A nanobody against an Aspergillus hydrophobin

The target was a hydrophobin from Aspergillus, with this sequence: MHLKTLLLTLTATLAAAELIEYCPFAQDKTGMLQHPYCCDSYTPSAVTSLAVEGNNCQQLTEPAAKCPNGLGVKCCYTIGPKFICTADGVLEDD

The starting binder was a nanobody: DVQLQESGGGSVQAGGSLTLSCTASGLVSGIVQMGWYRQAPGKERELIATIIHRDQIKYKDSVQGRFIITRDNTGDNTKSTVTLQMNRLKPEDTAVYYCNTYDGRRAKDTWGQGTRVTVSS

Predicted starting complex, target first:
């Protein structure tokens, strides 16, 4: 199978499909609005098993199935300098 | 790019009502979240009401039951409008109210210029 042809069949939905990525409300009991982030690593939350703290998180500039470091896109809200992440990004074809 | 037009702010006595409107235009097809924040002098901006997608709605506890957010899902595909009906207004609702949108295709927030709401006792 030609690599160019495989990429076109898998990524043709991307080029023709307008991917949208978004987050649900926080799945911990705060219900905070979350946005998609890529973080370097995650630490378990000290206050709930429904969340992790993201370390060195950066906002996406476009939809992604995975972050550049190979980890999944997480949905996070902030409290001061902390990123609290409670869900995975939702990626949809438009 | 998305452009936001806010309207409906002003002054009202306690117990009154106001309706805020925010119309997004331009590249609006990727907008998956629309909502309202407010900021009183000396305080942090806070989320008041938001709609994710077309039907996931959340309110700040102190406005639940008094404020109603709606999004026009049937109108012109070149614009999206979100409305905040504010009832039984209290002096503590006095703030500048900001419309916010999130474009899930471009991973980008857009903010309105703000509209002032003043509630007198």
């Amino acid at each position: 199978m030609h690599l160019k042809t495989l990429l076109l069949t898998l990524t043709a939905t991307l080029a023709a499909a307008e991917l949208i990525e978004y987050c649900p409300f926080a799945q911990d009991k705060t219900g905070m609005l979350q946005h998609p982030y890529c973080c370097d690593s995650y630490t378990p939350s000290a206050v709930t098993s429904l969340a992790v703290e993201g370390n060195n998180c950066q906002q996406l500039t476009e939809p992604a199935a995975k972050c550049p470091n190979g980890l999944g896109v997480k949905c996070c809200y902030t409290i001061g300098p902390k990123f609290i992440c409670t869900a995975d990004g939702v990626l949809e074809d438009d | 790019d998305v452009q936001l037009q806010e309207s409906g702010g002003g002054s009202v006595q306690a117990g009154g009502s106001l309706t805020l409107s925010c119309t997004a235009s331009g590249l609006v097809s990727g907008i998956v979240q629309m909502g309202w924040y407010r900021q009183a002098p000396g305080k942090e901006r806070e989320l008041i009401a938001t709609i994710i997608h077309r039907d996931q709605i959340k309110y700040k506890d102190s406005v639940q039951g008094r404020f109603i957010i709606t999004r026009d899902n049937t109108g012109d595909n070149t614009k999206s409008t979100v409305t905040l009906q504010m009832n039984r207004l209290k002096p503590e609702d006095t703030a500048v109210y900001y419309c916010n949108t999130y474009d899930g295709r471009r991973a980008k927030d857009t903010w309105g210029q703000g509209t002032r709401v003043t509630v007198s006792s």

Residues are numbered sequentially along each chain, without an antibody numbering scheme. All structures here were computed, and every verdict on binding is a prediction from a modeled interface, not a measurement.

The starting binder touched the target with all three loops. CDR1 met the target's Tyr22 and Leu33, while CDR2 gathered around its Tyr22, Pro24 and Phe25. CDR3 reached the target's strand from Glu18 to Glu21, its His35 and Pro36, and its Leu60 to Glu62. Each round tested one substitution on the reference, the best design up to that point.

The first round tried K58R in CDR2, where lysine lay against the target's Phe25 and Gly31. With K58R, the binder's predicted hold on the target was essentially unchanged. Arginine kept Phe25 but left Gly31, suggesting that the glycine contact mattered little. The reference stayed.

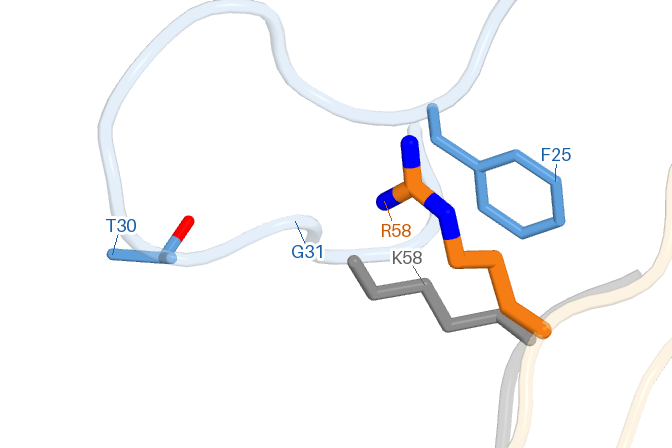
K58R near the target's Phe25, Thr30 and Gly31, with the old side chain gray, the new one orange and target residues blue. Dashes in these pictures mark polar contacts in a single prediction; some don't hold up in repeat predictions, and the text doesn't count them.

Y102I replaced a CDR3 tyrosine that rested on the target's His35 and Pro36. Predicted binding weakened sharply, and the substitution was dropped. Isoleucine reached His35 but not Pro36. A flat aromatic ring probably covered these two ringed residues better than a short, branched chain could.

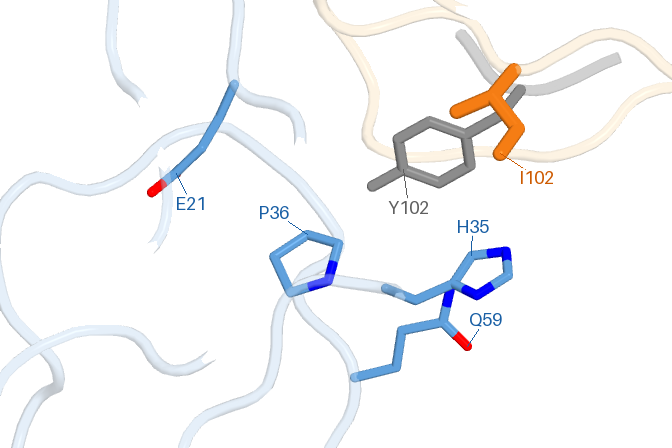
Y102I with the target's Glu21, His35, Pro36 and Gln59.

R106N altered a CDR3 arginine that only grazed the target's Thr61. According to the model, it likely had no real effect on binding, and it was not kept. Asparagine grazed Thr61 too, so the position seemed peripheral.

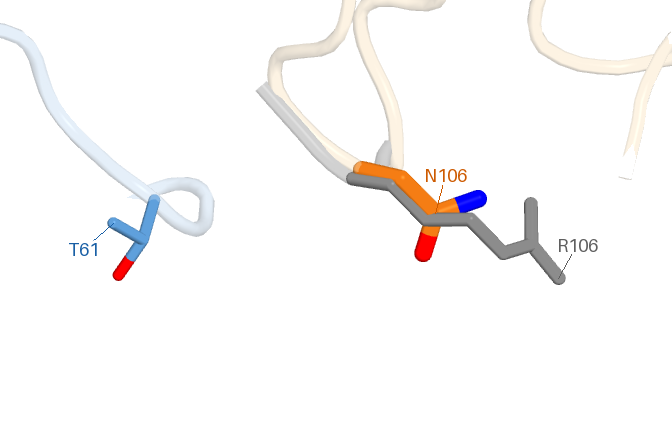
R106N beside the target's Thr61.

Y102N returned to the tyrosine lying on the target's His35 and Pro36. The predicted direction for binding was downward, and tyrosine stayed. Asparagine merely brushed His35, again pointing to the value of the ring. The contacts did not explain why it cost less than isoleucine.

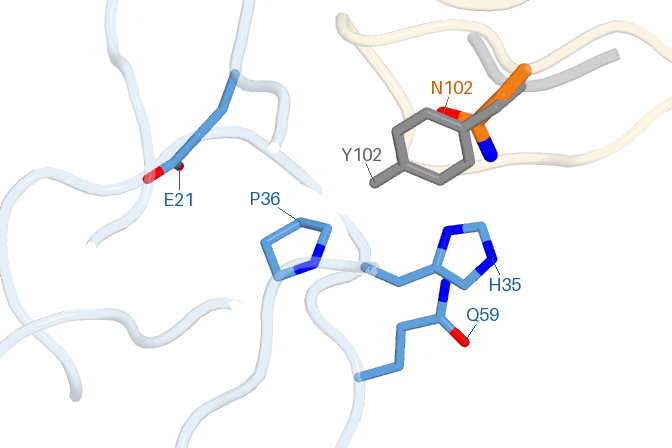
Y102N with the target's Glu21, His35, Pro36 and Gln59.

I52V shortened a CDR2 side chain nestled among the target's Tyr22, Pro24, Phe25 and Leu33. The modeled grip on the target stayed about the same, as did the reference. Valine retained only Phe25, so a smaller hydrophobic group against that ring was apparently enough.

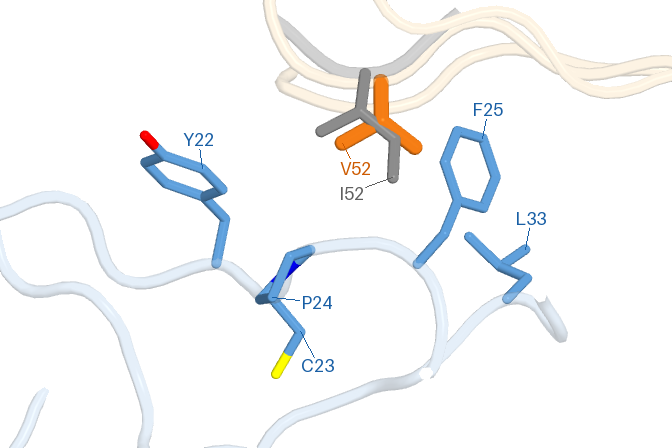
I52V among the target's Tyr22, Cys23, Pro24, Phe25 and Leu33.

T50K changed a CDR2 threonine that sat against the target's Phe25. Predicted binding weakened, and the substitution was discarded. Lysine scarcely met Phe25 or Leu33, while the binder's Gln33 and Ile52 lost the target's Leu33, and its Tyr102 lost Pro36. A long, charged chain probably fitted poorly in this hydrophobic spot and displaced its neighbors.

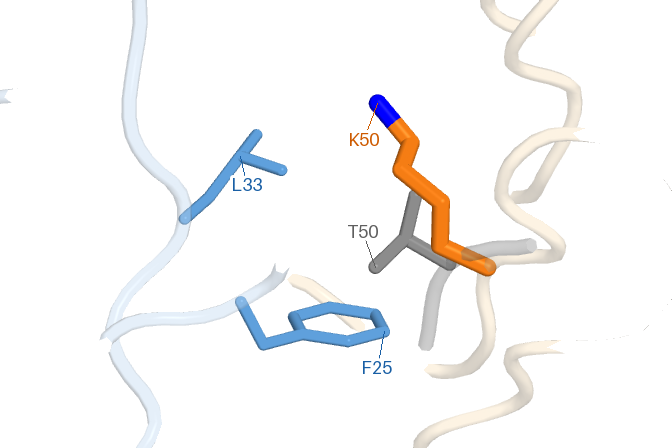
T50K with the target's Phe25 and Leu33.

D109I replaced a CDR3 aspartate in faint contact with the target's His35 and Gln59. The model indicated that it likely enhanced binding, and this design became the reference. Isoleucine settled against both residues, and the binder's Ala107 gained a backbone hydrogen bond to the target's Gln59. A nonpolar chain could presumably cover this surface without the cost of stripping water from a charge.

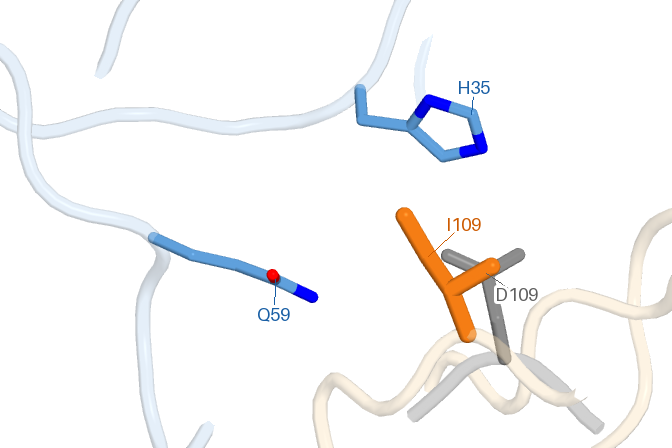
D109I with the target's His35 and Gln59.

R105P came next, in CDR3. In the new reference, this arginine lay on the target's Ile20, hydrogen-bonded to the Ala17 backbone and formed a salt bridge with Asp94. The computed trend in binding was steeply downward, and arginine stayed. The variant could not be placed reliably on the target, leaving its contacts unknown. Proline lacks both the charge and a backbone NH, and it may also have bent the loop where the binder's Gly104 paired with the target's strand.

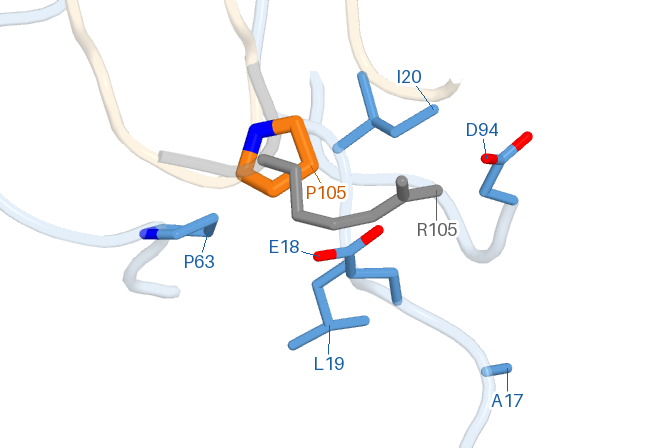
R105P with the target's Ala17, Glu18, Leu19, Ile20, Pro63 and Asp94.

G30Y added a side chain in CDR1, where glycine just skimmed the target's Ile20. The binder's predicted hold loosened, so glycine remained. Tyrosine did lie against Ile20, and some contacts appeared elsewhere, but the binder's Arg105 lost Ile20 and its Ala107 lost the target's Glu62. The ring may have competed with CDR3 for the same surface.

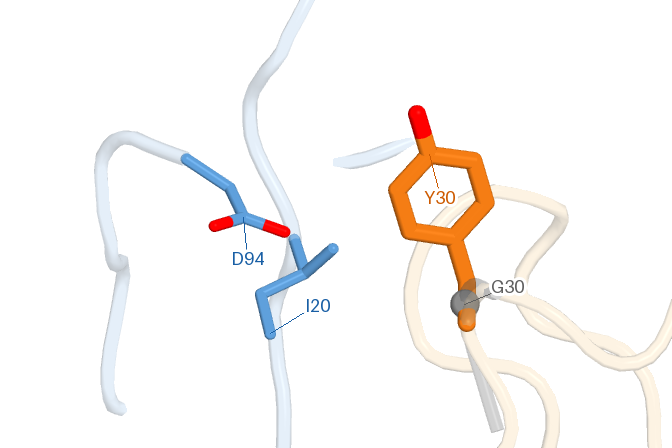
G30Y near the target's Ile20 and Asp94.

H53R replaced a CDR2 histidine that, in the reference, hardly reached the target's Glu92. Predicted binding improved, and the substitution joined D109I in the reference. Arginine formed a salt bridge with Glu92 and both leaned on and hydrogen-bonded to the target's Tyr22. Its length and dependable positive charge likely suited this acidic edge.

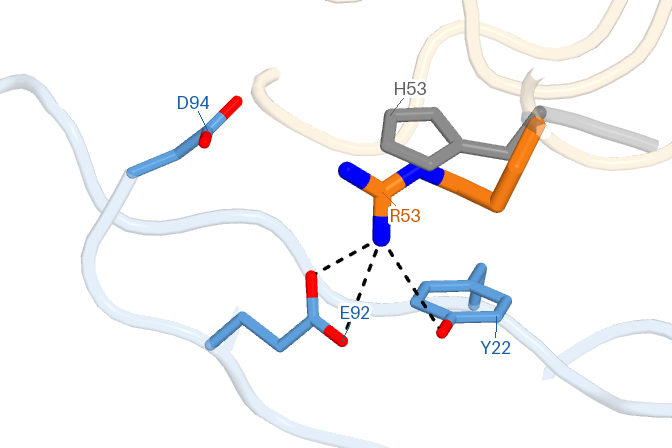
H53R with the target's Tyr22, Glu92 and Asp94.

A107L enlarged a CDR3 alanine touching the target's Leu60, Thr61 and Glu62. By the model's account, binding was likely unaffected, and alanine stayed. Leucine additionally reached the target's Pro36 and Pro63, but other contacts shifted, with the binder's Gln33 and Ile52 leaving the target's Leu33. Gains and losses may have canceled.

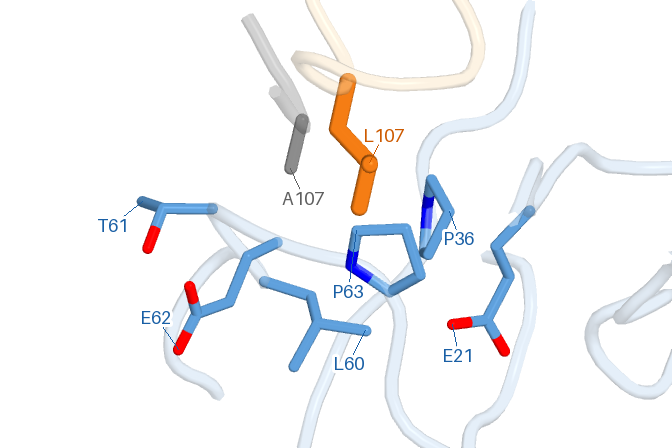
A107L with the target's Glu21, Pro36, Leu60, Thr61, Glu62 and Pro63.

T50A revisited the threonine against the target's Phe25. The predicted direction for binding was upward, and this design became the reference. Alanine touched both Phe25 and Leu33, and the binder's Gln33 gained hydrogen bonds to the target's His35 and the backbone of Cys23 and Gln34. The smaller side chain probably let the surfaces sit closer.

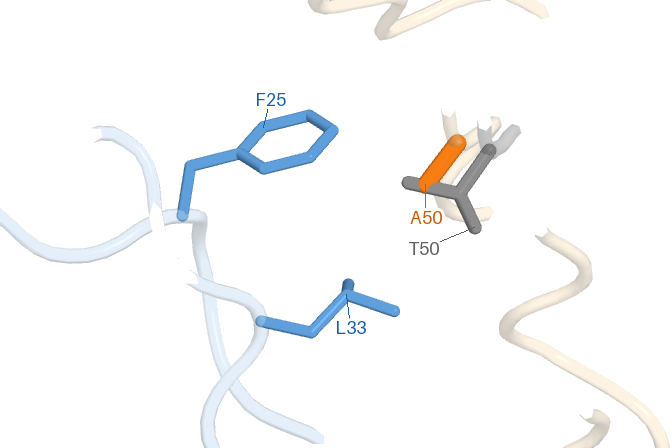
T50A with the target's Phe25 and Leu33.

V32L lengthened a CDR1 valine resting on the target's Ile20 and Tyr22. The computed hold on the target slackened, and valine was retained. Leucine touched the same residues, and the binder's Arg105 even gained a salt bridge to the target's Asp94, so the contacts did not explain the decline.

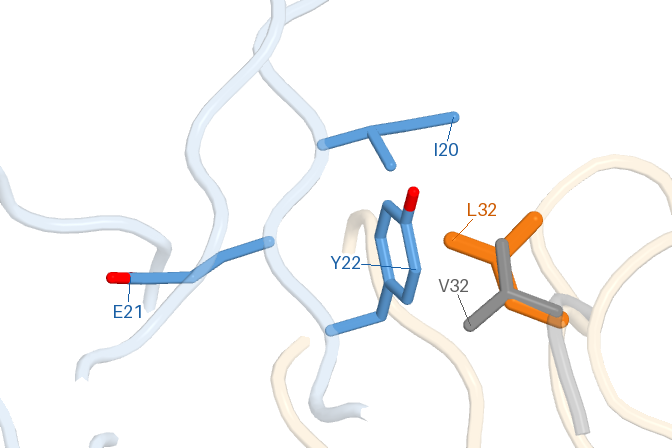
V32L with the target's Ile20, Glu21 and Tyr22.

I52R changed the isoleucine among the target's Tyr22, Pro24, Phe25 and Leu33. Predicted binding fell greatly, and the reference stood. Arginine hydrogen-bonded to the target's Cys23 backbone but gave up the hydrophobic packing, and the binder's Gln33 lost its hydrogen bonds. The site had tolerated valine but apparently could not accommodate a large, charged group.

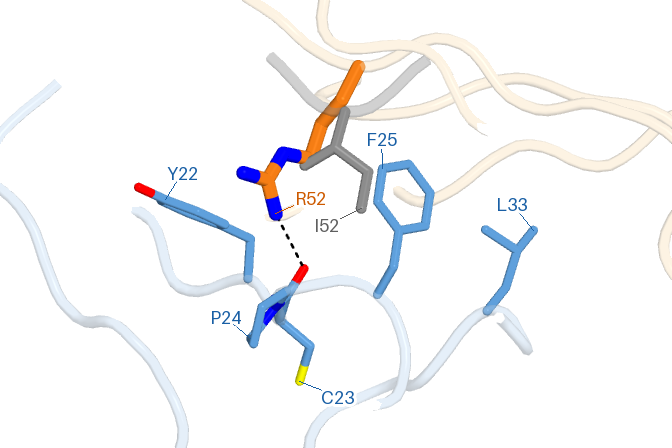
I52R among the target's Tyr22, Cys23, Pro24, Phe25 and Leu33.

K58Q removed the charge from the lysine beside the target's Phe25 and Gly31. The model suggested little or no effect on binding, and lysine stayed. Like arginine, glutamine kept only Phe25, implying that positive charge was dispensable here.

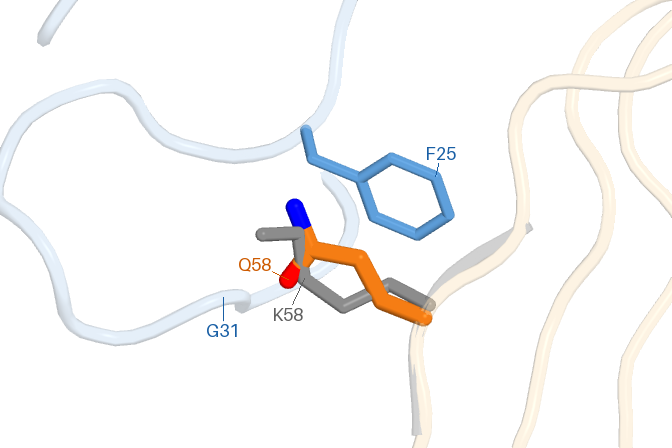
K58Q with the target's Phe25 and Gly31.

A50I enlarged the alanine against the target's Phe25 and Leu33. Predicted binding went sharply downward, and alanine was kept. Isoleucine touched both residues, but the binder's Gln33 lost its bonds to the target's Cys23 and Gln34 backbone, and its Leu47 lost the target's Met32. Taken with threonine and lysine, this suggested that space at position 50 was too tight for even a hydrophobic addition.

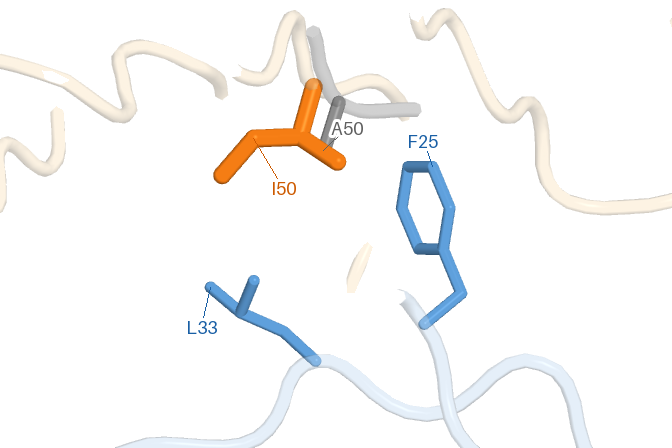
A50I with the target's Phe25 and Leu33.

The best design carried T50A, H53R and D109I. It had a confidently modeled interface and was predicted to bind far better than the start.

Its sequence was: DVQLQESGGGSVQAGGSLTLSCTASGLVSGIVQMGWYRQAPGKERELIAAIIRRDQIKYKDSVQGRFIITRDNTGDNTKSTVTLQMNRLKPEDTAVYYCNTYDGRRAKITWGQGTRVTVSS

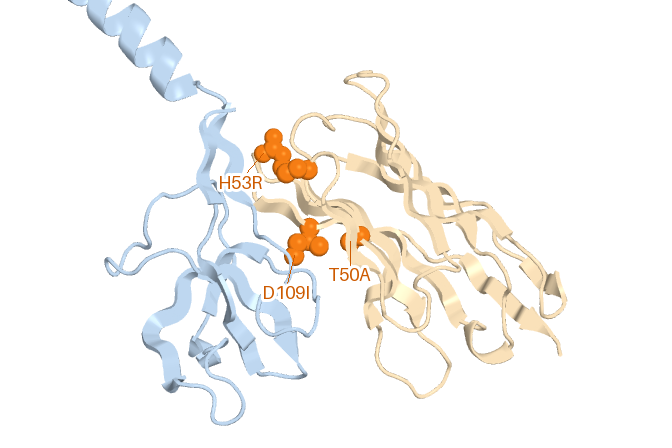
The final complex, with the target pale blue, the binder pale orange and side chains that differ from the start as orange spheres.

Overall, the predictions favored compact, nonpolar side chains against the target's Phe25 and Leu33: alanine at binder position 50 and isoleucine or valine at 52, leaving the binder's Gln33 room to hydrogen-bond. Around the target's His35, they favored tyrosine at 102 and hydrophobic isoleucine at 109. They preferred arginines at 53 and 105, facing the target's acidic Glu92, Asp94 and Glu18. Binder positions 58, 106 and 107 tolerated the substitutions tried. The changes to avoid, by these predictions, were added bulk at 30, 32 or 50, a long charged chain at 50 or 52, loss of the ring at 102, and proline at 105.